Nanobody design against a Spirochaetales glutaredoxin family protein

The target is a glutaredoxin family protein from a Spirochaetales bacterium, and the binder is a 120-residue nanobody.

Target sequence: MIDRAYFDRSGATEGDPKVYLYALSDCEHCRAGMAYLDAHRIPYRYVYVDQLPPEVRINFKKEVGRRFYRNLLFPMLELPNGELLFGFEEPIWREKLDLPSL

Starting nanobody: QVQLQESGGGLVQPGGSLRLSCAASGSSISYYILGWYRQAPGKQREQVATINILDQTRYADSVKGRFTISRDNAKNTVYLQMNSLKPEDTAVYYCNARHTLDSGSITNSWGQGTQVTVSS

Structure prediction before any mutation:
Amino acid sequence: MIDRAYFDRSGATEGDPKVYLYALSDCEHCRAGMAYLDAHRIPYRYVYVDQLPPEVRINFKKEVGRRFYRNLLFPMLELPNGELLFGFEEPIWREKLDLPSL
Amino acid sequence: QVQLQESGGGLVQPGGSLRLSCAASGSSISYYILGWYRQAPGKQREQVATINILDQTRYADSVKGRFTISRDNAKNTVYLQMNSLKPEDTAVYYCNARHTLDSGSITNSWGQGTQVTVSS
């Protein structure tokens, strides 16, 4: 996966982040996923993959393909149990995290 | 496949405290949404408390402020601390481990239950 040193911390919610969000800098679904985490007061770290060095992006894509048998689909949310969620789908994120309806 | 065994139930006076334990085996509890549910005679089973993989907790309104769910991943055990017990808390309490697959399908594992009786 991507070196944790590349990640920024979300500023909206206090606490130790336990999830990592992979995003693109100009991405509506990524903004929707971030807003969803903020609404549930979940602190997270994030990285804009399109702003990483090319070799880091290429290796990341290869690793995701090897481990999960999937192409990249942004945003991606890395959970503490090692699962990776592909794309923002509110019902999936809500069930996986046992979150209340807002 | 995770197997769950509850313990710590019993008879307690109103206002008393009780701590339930749920020992898990066969899999690590770190992969699951964990919960306590209860069922009183003639009533449907209800959610009491859950703790997600991020350690965020949810409680039924009827127990909020009195009950605390926690987990110890090193001991593979889930707890329910029950304080200020009332007769209406009388029920069989069940431990649950839930995992949601990528498809959205939900798998559940249940313990056998432990009786809690709060006598007036």

The site on the target combines helix residues (His40, Ile92, Glu95, Lys96, Leu97), strand residues (Val19, Leu79, Glu83) and loop residues (Lys18, Arg41, Ile42, Pro80, Asn81, Asp98, Leu99, Pro100). It amounts to a hydrophobic patch around Leu97 with a polar, charged rim, and all three nanobody binding loops, CDR1 to CDR3, reach it. Numbering runs sequentially along each chain and follows no antibody scheme.

All structures and binding effects here are computed, not measured. Each design is made from and compared with the best one so far, called the template.

The first design combines Tyr31→Trp + Gly104→Val. Tyr31 in CDR1 rests against target Asn81, while Gly104 in CDR3 has no lasting contact with the target. In the prediction, the pair appears to impair binding severely. No reliable bound arrangement emerges, so there are no new contacts to examine, and the loss cannot be assigned to either mutation.

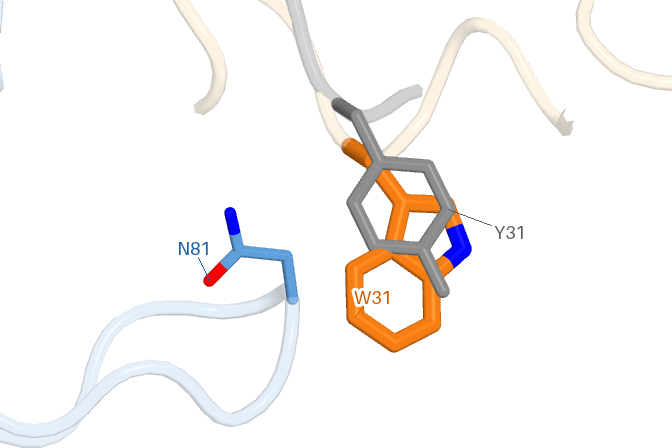
Tyr31→Trp beside target Asn81, with the old side chain in gray, the new one in orange and the target in blue. Each close-up shows one of several predicted models, with close polar atoms joined by dashes; some don't hold up in repeat predictions, and the text doesn't count them.

Thr100→Glu changes a CDR3 residue that lies against target Glu95 and Lys96 and makes a backbone hydrogen bond to Lys96. Per the computation, it appears to compromise binding badly, and the complex no longer takes a dependable shape. A plausible cause is repulsion between the new carboxylate and target Glu95.

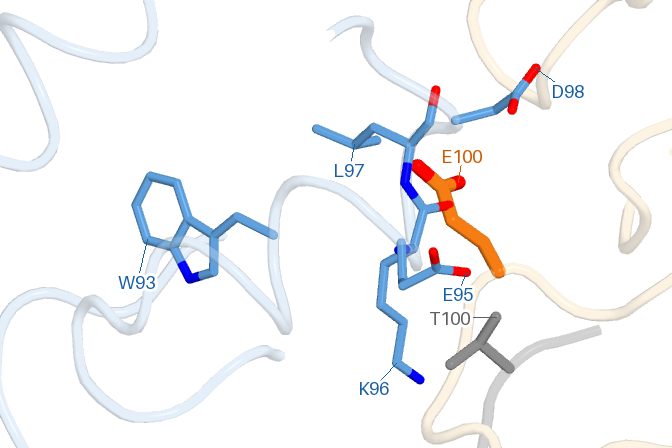
Thr100→Glu laid onto the template's pose, near target Glu95, Lys96 and Asp98.

Leu54→Tyr + Arg58→Asn alters CDR2. Leu54 nestles among target Lys18, Val19, Ile42, Pro80 and Leu97, while Arg58 forms a salt bridge with target Asp98 and touches target Pro100. Predicted affinity goes down sharply, and the nanobody cannot be placed with confidence. Tyrosine may be too bulky for the leucine's niche, though this design does not separate the mutations.

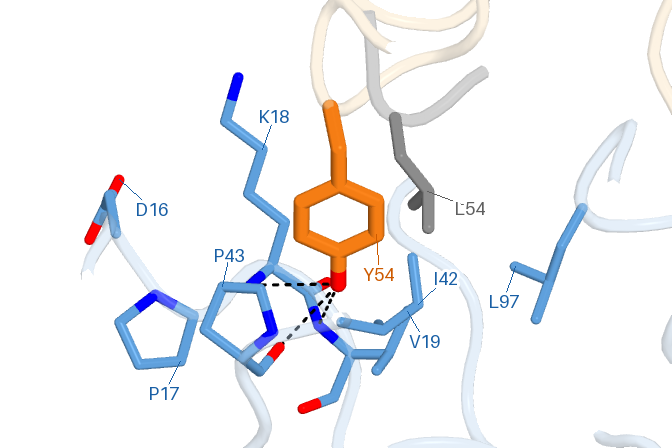
Leu54→Tyr among target Lys18, Val19, Ile42 and Leu97.

Next comes Arg58→Val alone, replacing the side chain that pairs with target Asp98, hydrogen-bonds to its backbone and touches target Pro100. The predicted outcome is essentially no change in binding, and the template stays. Valine makes no steady contact, and the bond from binder Thr50 to target Asp98 is among the other losses. Binder Ser30 and Tyr31, however, gain contacts with target Asn81 and Glu83 respectively. The arginine's salt bridge seems dispensable.

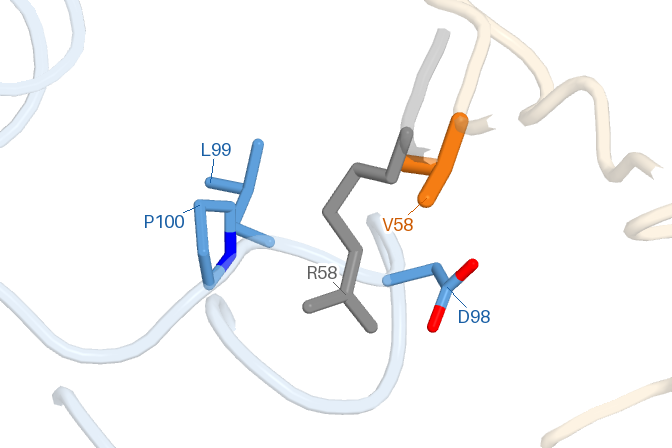
Arg58→Val beside target Asp98, Leu99 and Pro100.

Ile53→Thr changes the CDR2 residue that sits against target Leu79 and Leu97. It appears to impair modelled binding greatly, leaving no trustworthy pose. Threonine keeps the branched shape but is smaller and carries a hydroxyl, which probably makes it a poor cover for these leucines.

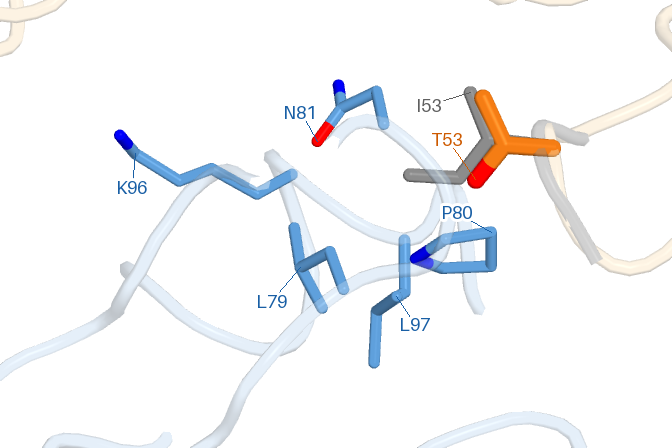
Ile53→Thr near target Leu79, Pro80 and Leu97.

Gly104→Leu adds a side chain at a CDR3 position with no regular partner on the target. Per the computation, it appears to compromise binding heavily, and no dependable complex forms. The contacts do not explain this. The loop may need glycine's flexibility or small size, which would also fit the earlier design containing Gly104→Val.

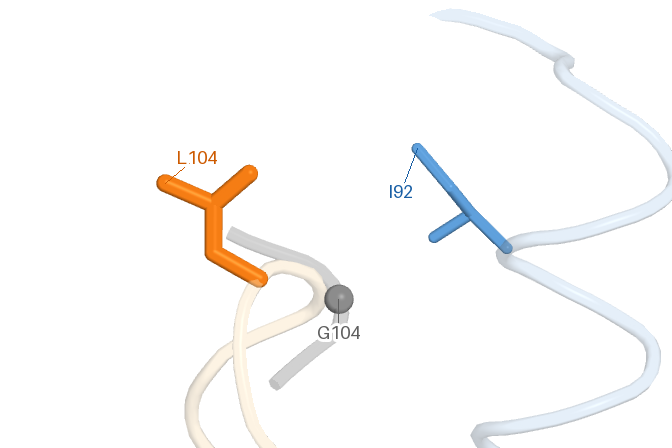
Gly104→Leu with target Ile92.

Arg58→Lys keeps a positive charge where the arginine meets target Asp98 and Pro100. Predicted affinity stays about the same, and the mutation is not kept. Lysine retains the salt bridge and the hydrogen bond to the backbone of target Asp98, but loses the proline contact. Since valine does about as well, this position probably contributes little overall.

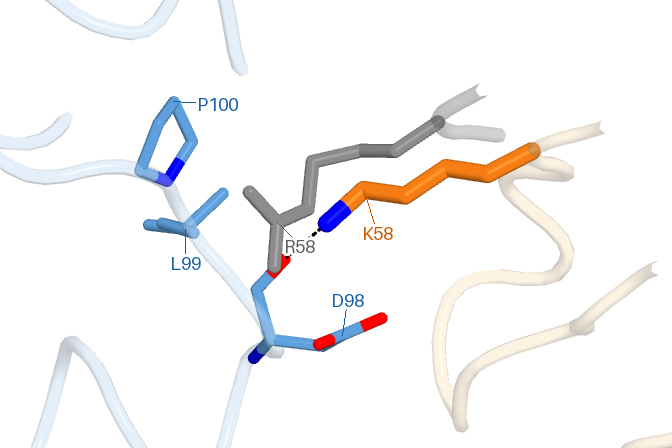
Arg58→Lys beside target Asp98, Leu99 and Pro100.

Another change is made in CDR2: Gln56→Arg, where the glutamine only grazes target His40, Arg41, Ile42 and Leu99. The predicted outcome is an improvement in binding, and this design becomes the template. Arginine hydrogen-bonds to the backbone of target His40 and Arg41 and lies along Ile42. Its length and its guanidinium group, a good donor to backbone carbonyls, likely account for the gain. Elsewhere, binder Ser30 gains a backbone hydrogen bond to target Asn81, and binder Asp102 loses its salt bridge with target Lys96.

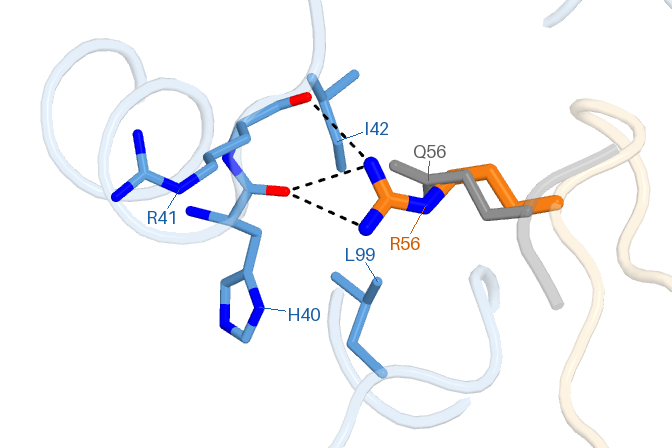
Gln56→Arg with target His40, Arg41, Ile42 and Leu99.

Leu54→Trp enlarges a residue that now makes a backbone hydrogen bond to target Lys18 and fits against Val19, Ile42, Pro80 and Leu97 of the target. It appears to impair predicted binding severely, with no convincing placement of the nanobody. Hydrophobicity alone seems insufficient here, and the indole ring is probably too large for the space.

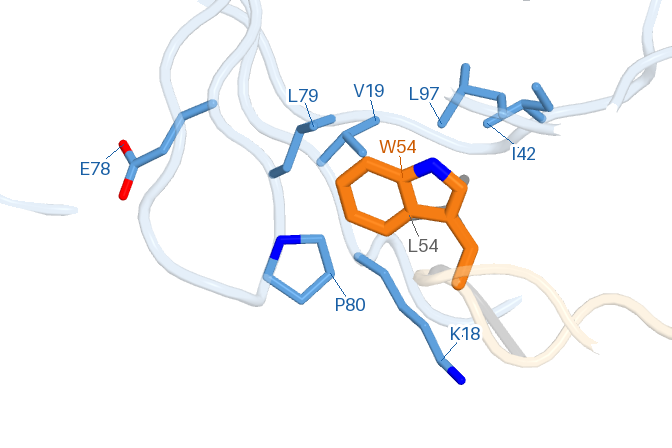
Leu54→Trp laid onto the template's pose, among target Lys18, Val19, Ile42, Pro80 and Leu97.

Thr100→Glu is tried again on the template carrying Arg56, where the threonine still contacts target Glu95 and Lys96. Per the computation, it again appears to compromise binding badly. The bound arrangement is once more uncertain, suggesting that the added CDR2 contacts cannot offset a longer, acidic side chain against this helix.

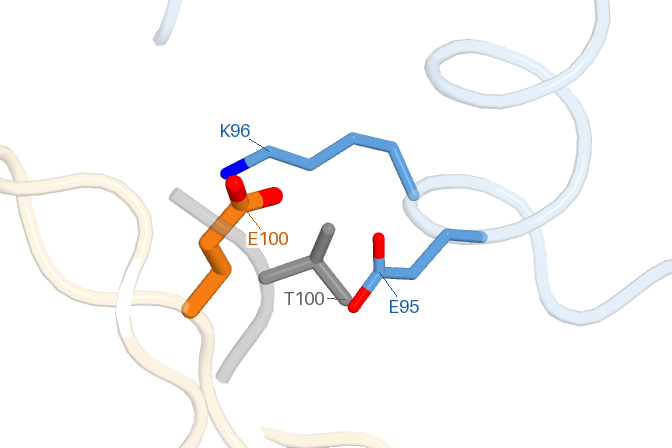
Thr100→Glu beside target Glu95 and Lys96.

Tyr31→Phe + Leu101→Gly removes a hydroxyl from the ring that touches target Asn81 and Glu83, along with a CDR3 side chain that has no stable target contact. Predicted affinity goes up, and both mutations enter the template. Phenylalanine keeps the tyrosine's partners and glycine gains none, so the contacts offer no explanation, and this design alone cannot say which mutation matters.

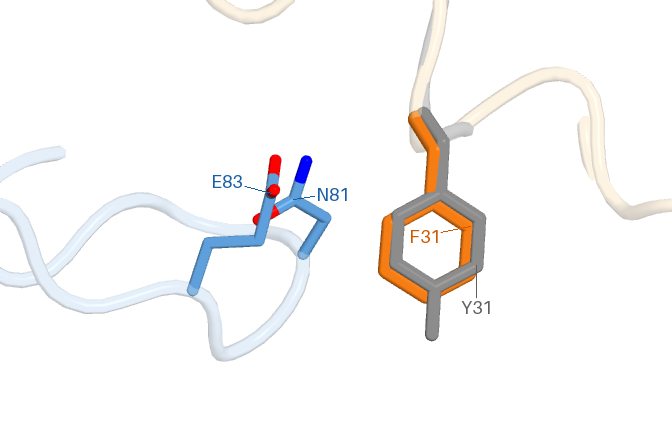
Tyr31→Phe beside target Asn81 and Glu83.

The following design, Phe31→Tyr, restores the hydroxyl on the ring next to target Asn81 and Glu83 while keeping binder Gly101. The computed outcome is no real change in binding, so Phe31 stays. Either ring touches the same residues. This points to Leu101→Gly as the source of the preceding gain, perhaps because glycine lets CDR3 adopt its bound shape with less strain.

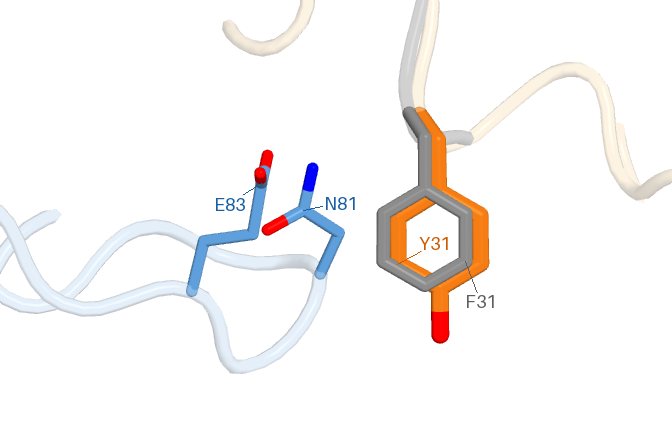
Phe31→Tyr beside target Asn81 and Glu83.

Leu54→Lys puts a charge where leucine meets target Val19, Ile42, Pro80 and Leu97. It appears to impair modelled binding drastically, and no reliable pose remains. Burying an ammonium group among nonpolar residues, close to target Lys18, is likely costly. Together with the aromatic variants, this suggests a niche selective for both size and hydrophobicity.

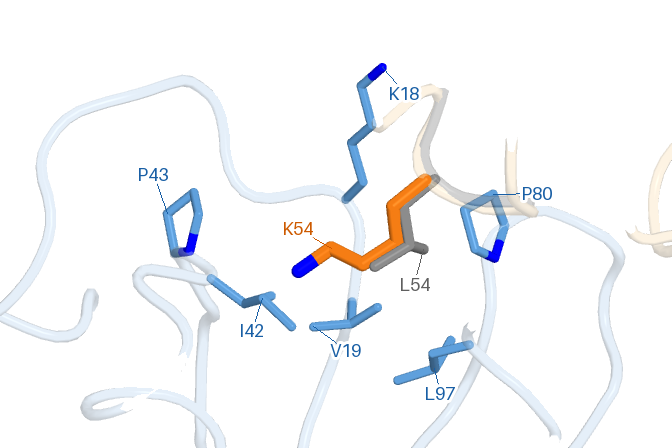
Leu54→Lys laid onto the template's pose, among target Lys18, Val19, Ile42, Pro80 and Leu97.

Arg56→Lys exchanges the side chain that bonds to the backbone of target His40 and Arg41 and rests on Ile42. Per the computation, it appears to compromise binding, and arginine is retained. Lysine loses those interactions and touches target Leu99 instead. Positive charge alone seems not to be enough, and arginine's reach and hydrogen-bonding geometry probably matter more.

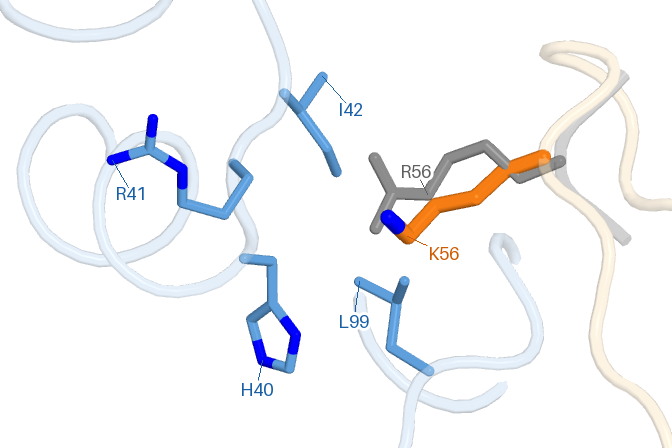
Arg56→Lys with target His40, Arg41, Ile42 and Leu99.

Asp102→Pro changes a CDR3 residue that, in this template, only brushes target Ile92. Predicted affinity goes up, and the mutation is carried forward. Proline has no persistent contact with the target, so direct interactions do not explain the gain. It may steady a useful loop conformation, or it may help simply by removing a negative charge near an acidic part of the site.

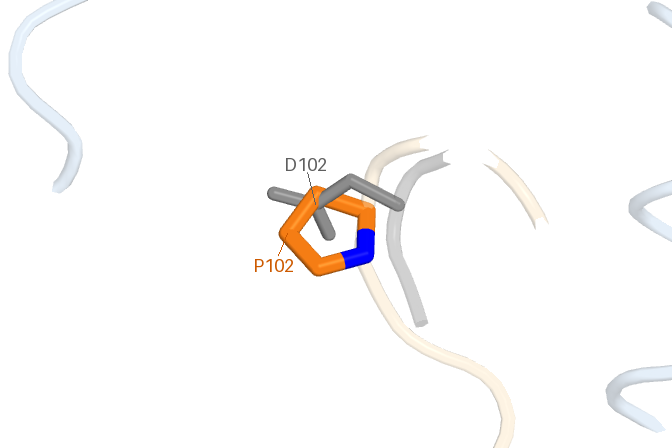
Asp102→Pro, with no target residue close enough to be drawn.

A double change follows: Ile33→Thr + Ile53→Thr. Ile33 in CDR1 leans on target Asp98, and Ile53 covers target Leu79 and Leu97. The predicted outcome is a steep decline in binding, without a credible bound arrangement. Ile53→Thr was similarly damaging alone on an earlier template and could account for this, so little can be concluded about position 33.

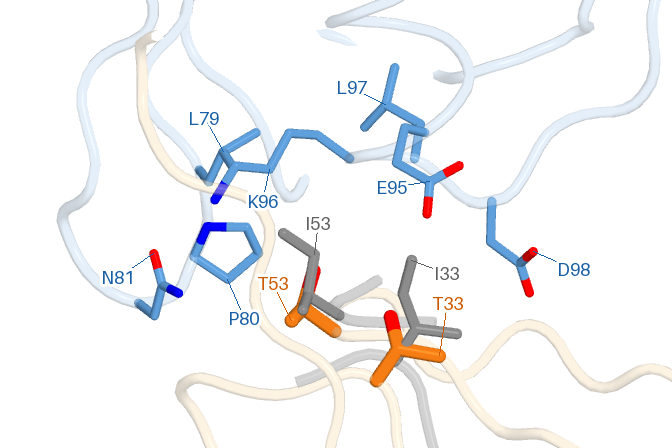
Ile33→Thr + Ile53→Thr near target Leu79, Leu97 and Asp98.

Ile33→Val trims a carbon from the side chain touching target Asp98. It appears to improve predicted binding and joins the template. Valine keeps that contact, and binder Arg98 gains a hydrogen bond to the backbone of target Glu95. The smaller residue may give this arginine room to settle against the helix.

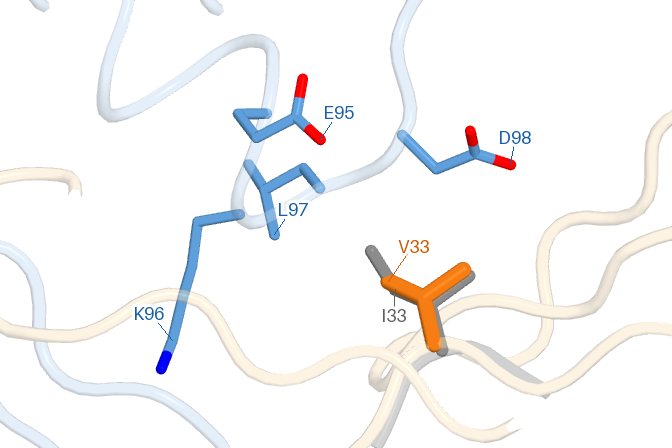
Ile33→Val near target Glu95, Lys96, Leu97 and Asp98.

Val33→Thr swaps a methyl for a hydroxyl in the same spot against target Asp98. Per the computation, it appears to compromise binding, so valine stays. Threonine still touches the aspartate, but binder Arg58 loses its contact with target Pro100, binder Arg98 its packing against target Glu95, and binder His99 its hydrogen bond to target Glu83. As the side chains are similar in size, polarity is the likely cause.

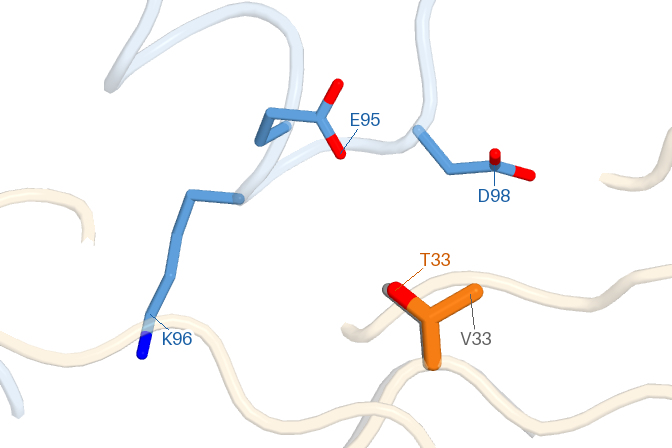
Val33→Thr near target Glu95, Lys96 and Asp98.

Thr100→Tyr places an aromatic ring where threonine meets target Glu95 and Lys96. Predicted affinity goes down sharply, and the template is unchanged. Tyrosine preserves the threonine's contacts and also reaches target Ile92, but binder Arg98 loses its salt bridge, hydrogen bond and packing with target Glu95. The ring seems to displace interactions worth more than the one it adds.

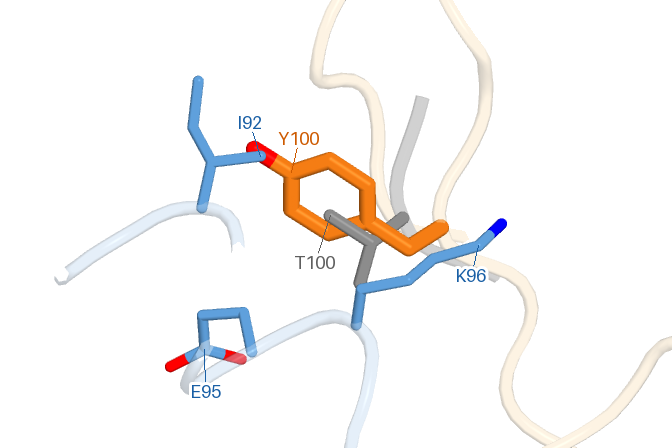
Thr100→Tyr beside target Ile92, Glu95 and Lys96.

The best design overall carries Tyr31→Phe + Ile33→Val + Gln56→Arg + Leu101→Gly + Asp102→Pro. Its predicted binding is far better than that of the starting nanobody, and its interface is modelled with confidence.

Final nanobody: QVQLQESGGGLVQPGGSLRLSCAASGSSISFYVLGWYRQAPGKQREQVATINILDRTRYADSVKGRFTISRDNAKNTVYLQMNSLKPEDTAVYYCNARHTGPSGSITNSWGQGTQVTVSS

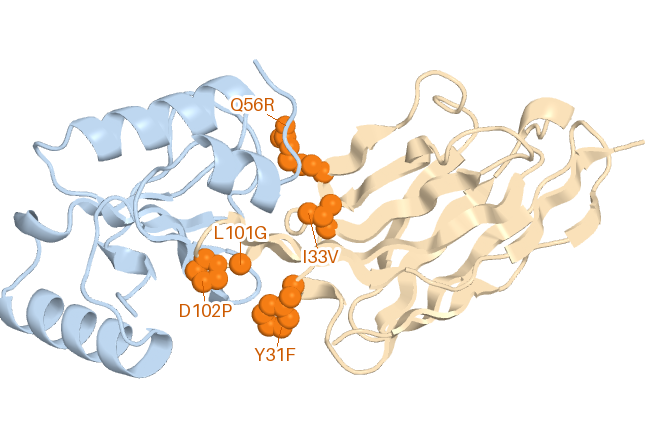
The whole final complex, with the target in pale blue, the binder in pale orange and the side chains that differ from the start as orange spheres.

The predictions favor a binder that covers the target's hydrophobic patch with medium-sized aliphatic side chains: binder Ile53 against target Leu79 and Leu97, and binder Leu54 against target Val19, Pro80 and Leu97. At the rim, they favor arginine at binder position 56 to reach the backbone of target His40 and Arg41, and a small nonpolar valine at 33 beside target Asp98. Along the helix, compact binder Thr100 leaves binder Arg98 free to pair with target Glu95 and Asp98. That arginine, like binder His99 opposite target Glu83, is never mutated, so its value is inferred from contacts alone.

The modelled interface also benefits from CDR3 residues with no steady target contact, with Gly101, Pro102 and Gly104 preferred. There is more freedom at binder position 31, which accepts phenylalanine or tyrosine, and at 58, where arginine, lysine and valine fare alike. The predictions argue against threonine at 33 or 53, aromatic or positively charged residues at 54, lysine at 56, acidic or bulky residues at 100, and a large side chain at 104.